Biochemist: The target is a universal stress protein from Bacillota, and the sequence may be only one domain of it. Residues are numbered sequentially along each chain.

Target sequence: MYKRILVPIDGSEHSLRALEVAKEIGEKFESEIYIYSVVQEISAIDPITTSYMITNRVPQGAVDVTKKILEDAKTKIENYKNEVHTDYEIGRPPELILRYADNKNVDLIVMSNRGLGAFSRTFLGSVSNKVLNSTDKSVLLVK

Starting nanobody: QVQLQESGGGLVQAGGSLRLSCAASGNIDSLGPMGWYRQAPGKEREFVAAIYLPTTTVYADSVKGRFTISRDNAKNTVYLQMNSLKPEDTAVYYCASVLYGYWGQGTQVTVSS

Here is the predicted structure of the unmutated complex.
Amino acid sequence: MYKRILVPIDGSEHSLRALEVAKEIGEKFESEIYIYSVVQEISAIDPITTSYMITNRVPQGAVDVTKKILEDAKTKIENYKNEVHTDYEIGRPPELILRYADNKNVDLIVMSNRGLGAFSRTFLGSVSNKVLNSTDKSVLLVK
Amino acid sequence: QVQLQESGGGLVQAGGSLRLSCAASGNIDSLGPMGWYRQAPGKEREFVAAIYLPTTTVYADSVKGRFTISRDNAKNTVYLQMNSLKPEDTAVYYCASVLYGYWGQGTQVTVSS
């Protein structure tokens, strides 16, 4: 049970707290941990945030920041005794998180209830809401 | 709605220093990495620096060693200390939520030779 745990992160304290929770669960179930980040592709036709998005669809430096986030996250749990994988992709967080979970055959997704996307305006973030409602895998939302 | 407001720009002579501030307001529960970009006239906007967590930083090669980014989470404010300024640093400087696409209106920095 819980042999492969997916942890989406974005460098926020909330997402890193989700990683700590996943580590604790993984220690009990001897799980592989997949630390995954999405470099967001910003739509040119997003009416809510278009006035703030003046230039690139993928902000310059966002990949470098994401790589650093993943390196630091892996270092944070370097004493973890089972496999830890890190990865990132460029695109939209909910779709890529769902696809990655399927591709790696994860059986638990541990994620924050907020963050991971540009458009979260609710008590439950839009990314976590979409993931929760679209996957058949177990999901743990960390507050 | 997150709003970002830059301040601290101005005119400075080469070799001088400026400190930019970026105050965040609104629903800021999870902003992730914050940073600075700049755009000179006729050029692409380019990445300058980012910070996530209180002490983890990323810098563009062109500013490394001269600029320091810092963050005061209690004040929801990000700072850019710019030392040893060069005329090439002349640009409008923008504060941003690096991964989420929130941007400030920008503040002008002009470095005279």

Every structure and every binding outcome discussed here comes from computation; none has been measured.

Biochemist: Trial 1 makes three mutations in the starting nanobody: S30T in CDR1, and L99I and Y100D in CDR3. S30 sits only at the margin of the interface, L99 contacts target D10, and Y100 hydrogen-bonds to D10 and to the backbone of L116. What happens?

Structural biologist: The triple mutant is expected to be a much weaker binder, and the model finds no reliable placement for it, so there are no new contacts to read. Y100D puts an acid where the tyrosine met an acidic target residue, so repulsion is a plausible factor, but the three mutations can't be separated. The starting design remains the reference.

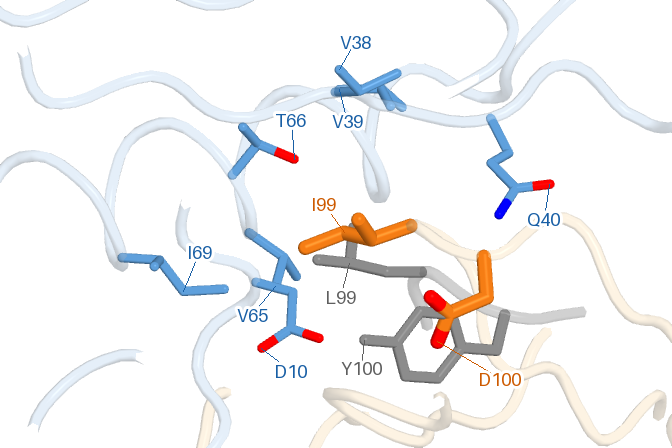
Close-up of L99I and Y100D near target D10, V65 and I69, with old side chains gray, new ones orange and target residues blue. Dashes in these pictures mark polar contacts in a single prediction; some don't hold up in repeat predictions, and the text doesn't count them.

Biochemist: Trial 2 combines V58Q in CDR2 with V98L and G101F in CDR3. V58 rests against target V65, V98 against A62, and G101 just reaches I42. Does this help?

Structural biologist: No, it is expected to be a much weaker binder, again without a trustworthy pose. V58Q places a polar side chain where a greasy one met a greasy target residue, which may contribute. Two other mutations came with it, so the blame stays shared and the reference is unchanged.

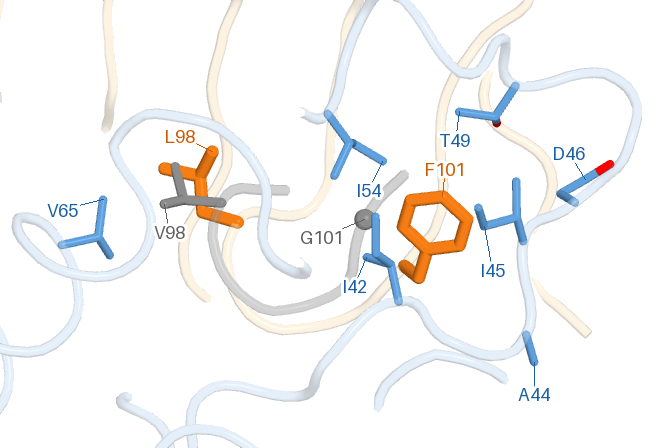
Close-up of V98L and G101F, with target I42, D46, I54 and V65 among the residues drawn.

Biochemist: Trial 3 is a single mutation in CDR2, Y52W. Y52 contacts target G11, K68 and I69, and hydrogen-bonds to D72 and to the backbone of K68. How does tryptophan fare?

Structural biologist: It is expected to be a stronger binder, so Y52W is carried forward in the new reference. W52 gives up both hydrogen bonds but lies against V65, K68 and I69. The pose also moves, and binder D29 trades its salt bridge with target R114 for a spot near E13, which has the same charge. The larger aromatic surface probably compensates for these losses.

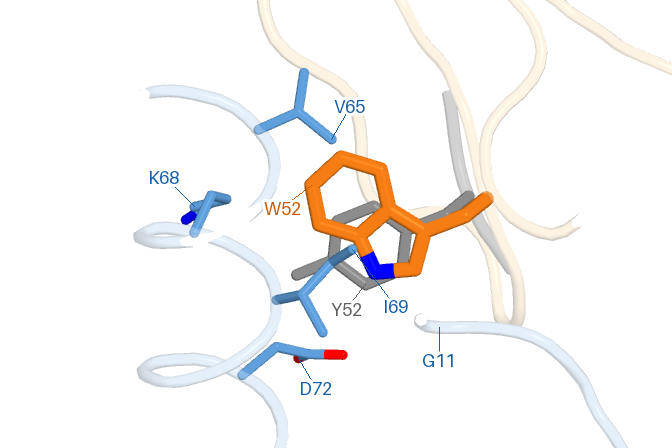
Close-up of Y52W with target G11, V65, K68, I69 and D72.

Biochemist: Trial 4 changes CDR2 twice, with W52D and T56S. W52 has the contacts just described, and T56 hydrogen-bonds to target D72. What does the pair do?

Structural biologist: The double mutant is expected to be a much weaker binder, and its pose can't be trusted. W52D removes a large aromatic side chain from a partly greasy patch, a likely cost in this context. T56S is a milder change, but the trial doesn't test either one alone. W52 and T56 stay.

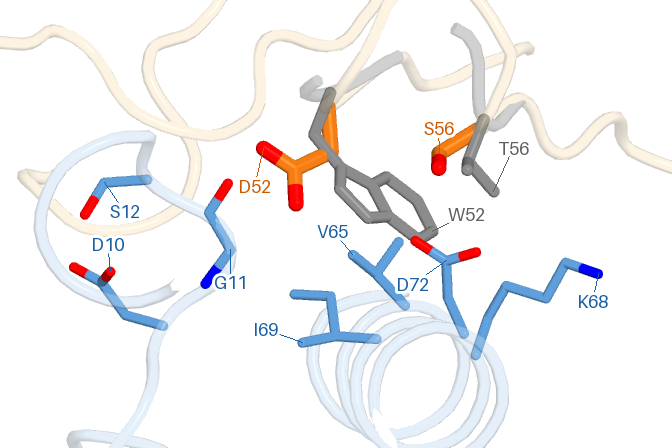
Close-up of W52D and T56S, with the variant laid onto the earlier design's pose, near target G11, V65, K68, I69 and D72.

Biochemist: Trial 5 is Y100F in CDR3. In the reference, Y100 contacts target D10 and L116 and hydrogen-bonds to D10. Is the ring enough on its own?

Structural biologist: Apparently not: Y100F is expected to be a weaker binder, though the drop is smaller than in the failures so far. F100 still touches D10 and L116 and adds A118, but it can't make the hydrogen bond. Losing that polar contact beside an acid is the likeliest reason. Y100 is kept.

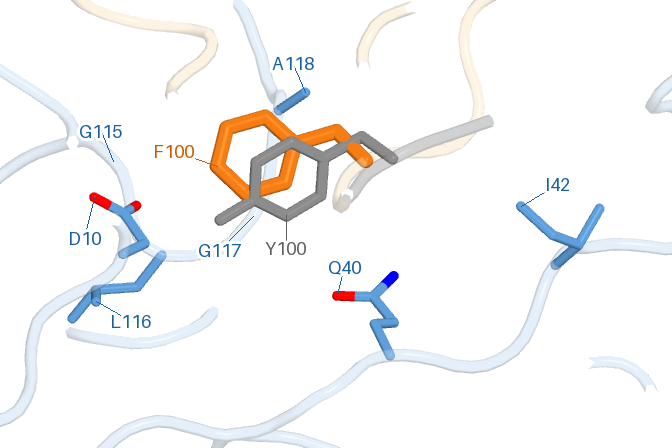
Close-up of Y100F with target D10, Q40, L116, G117 and A118 among the residues drawn.

Biochemist: Trial 6 returns to position 52 with W52D, joined by L99F and Y100R in CDR3. W52 covers target V65, K68 and I69; L99 touches D10 and A62; Y100 has its hydrogen bond to D10. What is the result?

Structural biologist: This combination is expected to be a stronger binder, and all three mutations enter the reference. The pose shifts. D52 now contacts only G11, and R100 hardly meets the target, while F99 reaches A62, V65, I69 and L116. That wider greasy contact may be what pays for the lost tryptophan, but the trial can't credit F99 alone. It does show that aspartate at 52 can be tolerated in the right company.

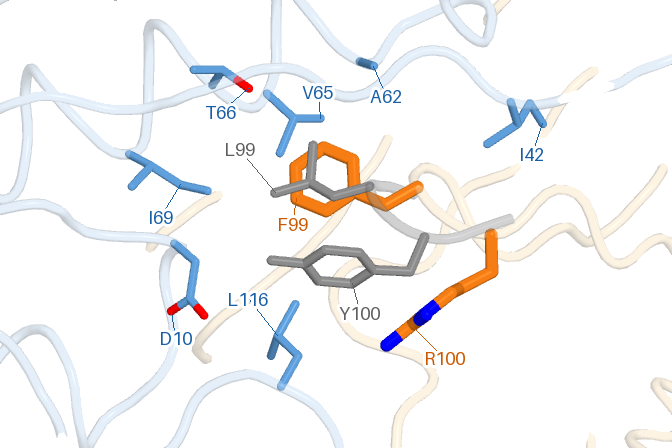
Close-up of L99F and Y100R with target D10, I42, A62, V65, I69 and L116 among the residues drawn.

Biochemist: Trial 7 tests that CDR3 position by itself, with F99M. F99 sits among target A62, V65, I69 and L116. Can methionine replace it?

Structural biologist: F99M is expected to be a much weaker binder. M99 keeps A62, V65 and L116 and loses only I69, so the contact list looks too similar to explain so large a drop. The loss of the aromatic ring is a reasonable suspect, no more. F99 stays.

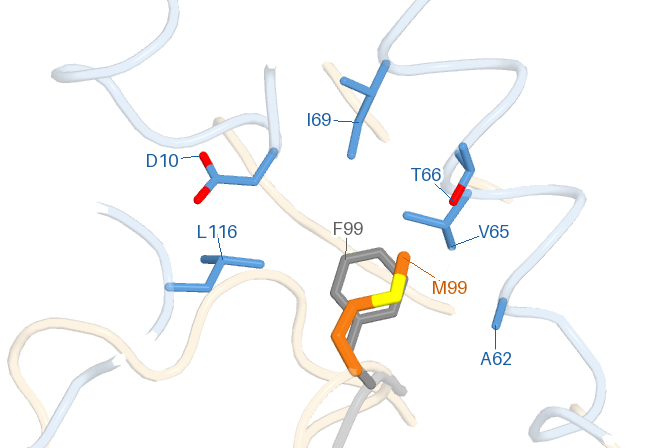
Close-up of F99M with target A62, V65, I69 and L116 among the residues drawn.

Biochemist: Trial 8 is L53G in CDR2. L53 touches target E13. What if that side chain goes?

Structural biologist: L53G alone is expected to be a much weaker binder. G53 has no lasting contact with the target, and F99 also lets go of V65. Removing a whole side chain from the interface probably costs contact area that nothing else replaces. The reference keeps L53.

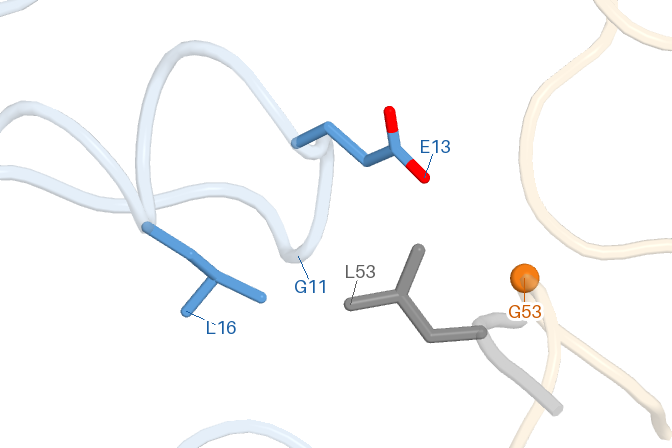
Close-up of L53G with target G11, E13 and L16.

Biochemist: Trial 9 pairs P54R with T56S, both in CDR2. P54 has no steady contact with the target, while T56 touches K68 and I69 and hydrogen-bonds to D72. Does the added charge find a partner?

Structural biologist: It finds the wrong neighbor, and the pair is expected to be a much weaker binder. In a shifted pose, R54 lies near target K76, which is also positive, so repulsion may hurt. S56 keeps its hydrogen bond to D72 and its contact with K68 but loses I69. Neither mutation is isolated, and neither is adopted.

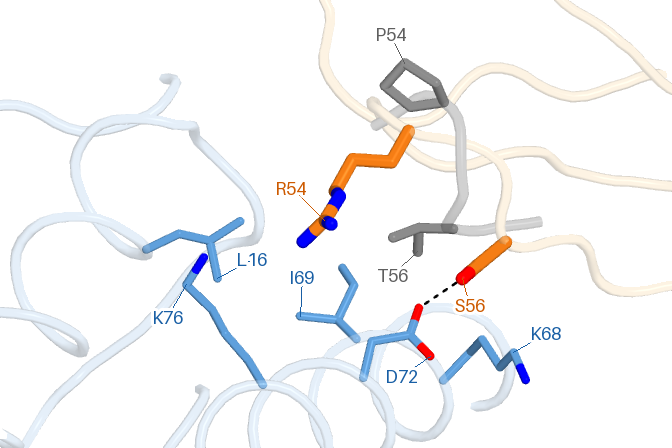
Close-up of P54R and T56S with target L16, K68, I69, D72 and K76.

Biochemist: Trial 10 puts L53G and P54R together. L53 still touches target E13, and P54 still has no steady contact. What does the model show?

Structural biologist: Together they are expected to make a stronger binder, and both join the reference. In the new pose, R54 forms salt bridges with target E13 and E20 and lies against L16, while G53 makes a backbone-to-backbone hydrogen bond with G11. Binder D29 also gains contacts with S12 and E13. Arginine meeting two acids is the likeliest benefit. Since L53G failed alone and P54R failed beside T56S, the gain belongs to the combination.

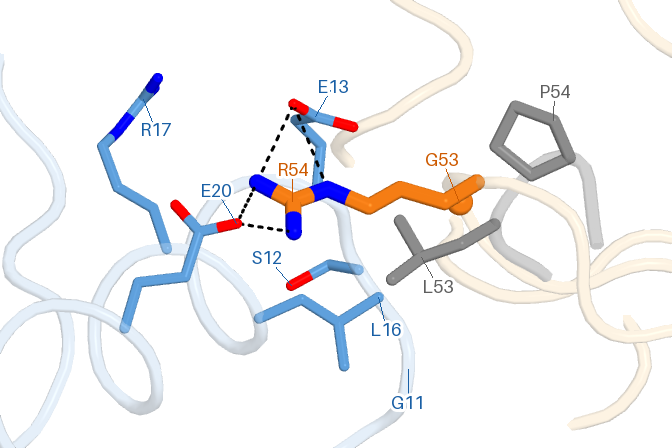
Close-up of L53G and P54R, with the old binder laid onto the new pose, near target G11, S12, E13, L16 and E20.

Biochemist: Trial 11 is G32K in CDR1. G32 only grazes target S12. Would a lysine add something?

Structural biologist: It adds a salt bridge with target D10, yet G32K is expected to be a much weaker binder. V98 loses its contact with V65, but the contacts don't really explain the size of the drop. A new charge pair is no guarantee of a better prediction. G32 stays.

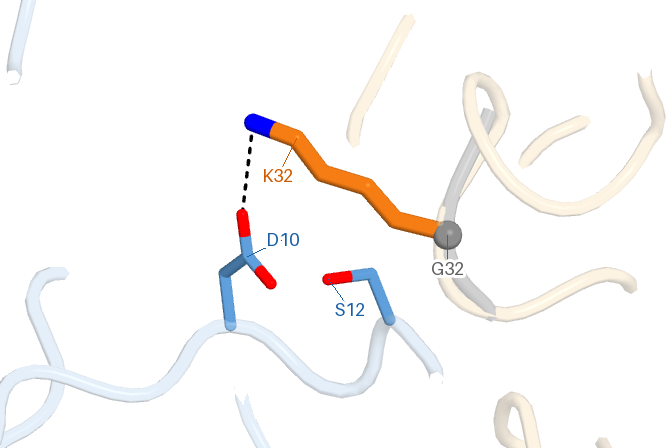
Close-up of G32K with target D10 and S12.

Biochemist: Trial 12 makes P33L in CDR1 with A50G and G53L in CDR2. P33 touches target G11 and V65, A50 is at the edge near V65, and G53 has its backbone hydrogen bond to G11. What follows?

Structural biologist: The triple mutant is expected to be a much weaker binder, with no dependable pose. Two of the changes add bulk close to target G11, so crowding is possible, but the trial can't say which mutation matters most. All three are dropped.

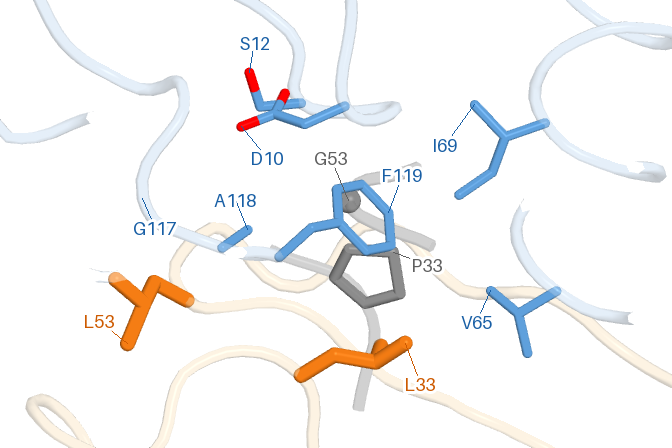
Close-up of P33L and G53L with target D10, S12, V65 and I69 among the residues drawn.

Biochemist: Trial 13 combines T56I in CDR2 with R100N and G101N in CDR3. T56 contacts target K68, I69 and D72, with a hydrogen bond to D72; R100 now has a salt bridge with D10; G101 is near I42. How does it fare?

Structural biologist: It is expected to be a much weaker binder. I56 keeps the three contacts but not the hydrogen bond, N100 has no steady contact, and N101 only skims S43, D46 and T49. The pose moves and D29 loses S12 and E13. Giving up polar partners for two target acids probably matters, though the shares are unknown. The reference stands.

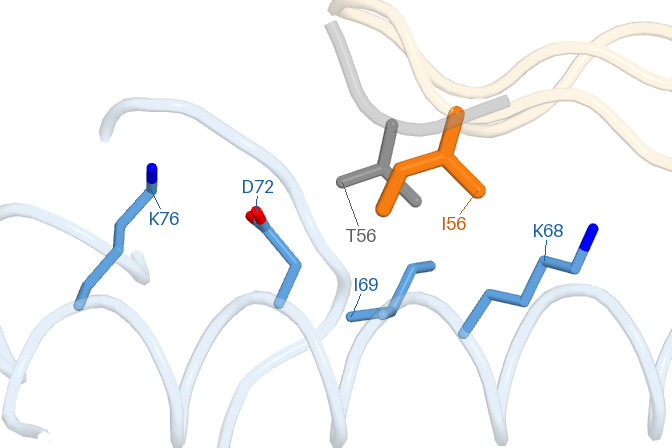
Close-up of T56I with target K68, I69, D72 and K76.

Biochemist: Trial 14 changes two of those positions differently, with T56E and R100Q. The old contacts are the same: T56 with K68, I69 and D72, and R100 with D10. Any better?

Structural biologist: No. The pair is expected to be a much weaker binder, and the model can't place it reliably. T56E brings a negative charge toward target D72, and R100Q removes the positive charge that faced D10. Both changes look unfavorable on charge, but they were tested only together. T56 and R100 remain.

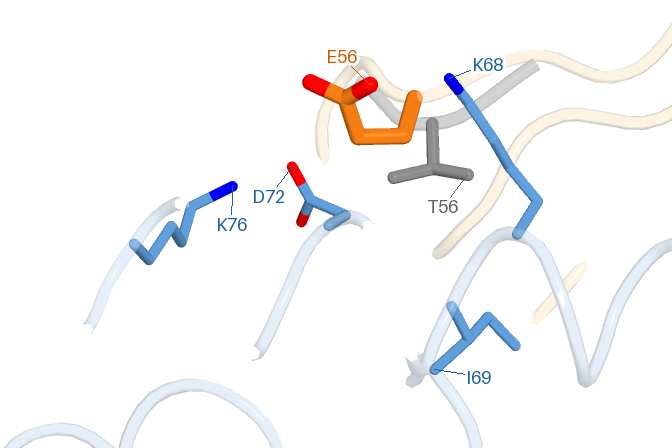
Close-up of T56E with target K68, I69, D72 and K76.

Biochemist: Trial 15 is V98L on its own, in CDR3. V98 touches target A62 and V65. Does a slightly larger greasy side chain help?

Structural biologist: V98L is expected to be a much weaker binder. L98 meets P59 and A62 instead, the pose shifts, and D29 loses its contacts with S12 and E13. The extra size may not fit without moving the nanobody. V98 is retained.

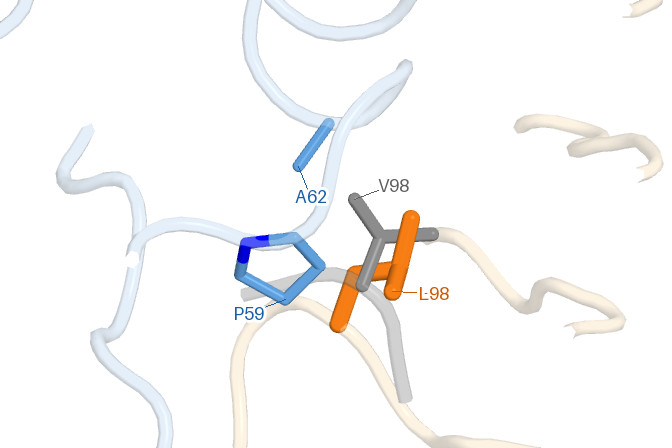
Close-up of V98L, with the old binder laid onto the new pose, near target P59 and A62.

Biochemist: Trial 16 alters CDR2 three times: D52T, G53A and T56A. D52 touches target G11 and I69, G53 has its backbone hydrogen bond to G11, and T56 has its hydrogen bond to D72. What is the outcome?

Structural biologist: This one too is expected to be a much weaker binder. T52 keeps only I69, A53 loses the hydrogen bond and only brushes G11, and A56 is left at the edge of K68. Lost polar contacts are the likely common thread, with no single mutation to blame. The reference is not replaced.

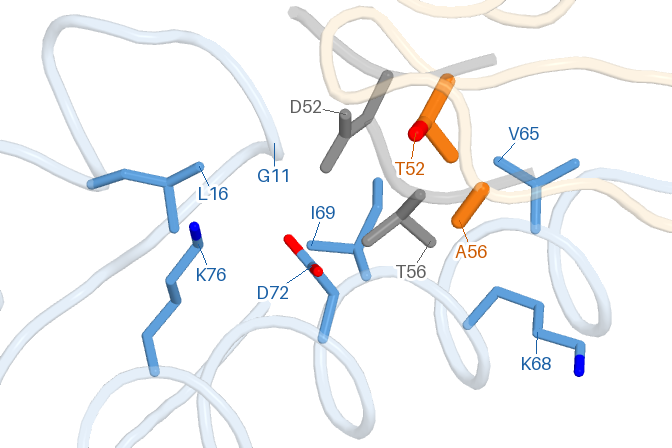
Close-up of D52T and T56A with target G11, V65, K68, I69 and D72 among the residues drawn.

Biochemist: Which design ends up best, then?

Structural biologist: The one from trial 10. Relative to the start it carries Y52D, L53G, P54R, L99F and Y100R, and it is expected to be a much stronger binder than the starting nanobody.

Final nanobody: QVQLQESGGGLVQAGGSLRLSCAASGNIDSLGPMGWYRQAPGKEREFVAAIDGRTTTVYADSVKGRFTISRDNAKNTVYLQMNSLKPEDTAVYYCASVFRGYWGQGTQVTVSS

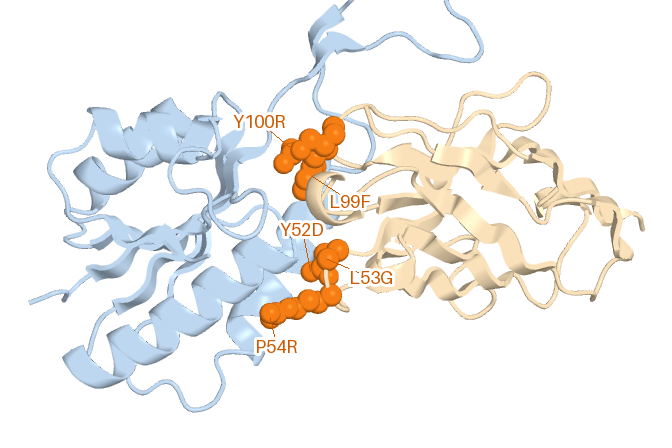
The whole final complex, with the target pale blue, the nanobody pale orange and the side chains that differ from the start shown as orange spheres.

Biochemist: What does this target want from a binder?

Structural biologist: The predictions favor matching charge around a small greasy center. At 54, arginine suits target E13 and E20, but it is predicted to help only alongside G53; in another context it ended up near K76. At 100, a partner for D10 seems useful: tyrosine's hydrogen bond beat phenylalanine, and arginine later forms a salt bridge there. At 56, threonine reaches D72, and every replacement tried sits in a weaker design, though always with other mutations.

For the greasy center at A62 and V65, the predictions favor valine at 98 over leucine and phenylalanine at 99 over methionine, both tested singly. Position 52 depends on context: tryptophan improved on tyrosine early, while aspartate worked only with the new CDR3. G32 is best left alone.

What to avoid is acid facing D10 or D72, positive charge near K76, and extra bulk at 98. And judge CDR2 mutations in combination, because G53 looks poor alone and good beside R54.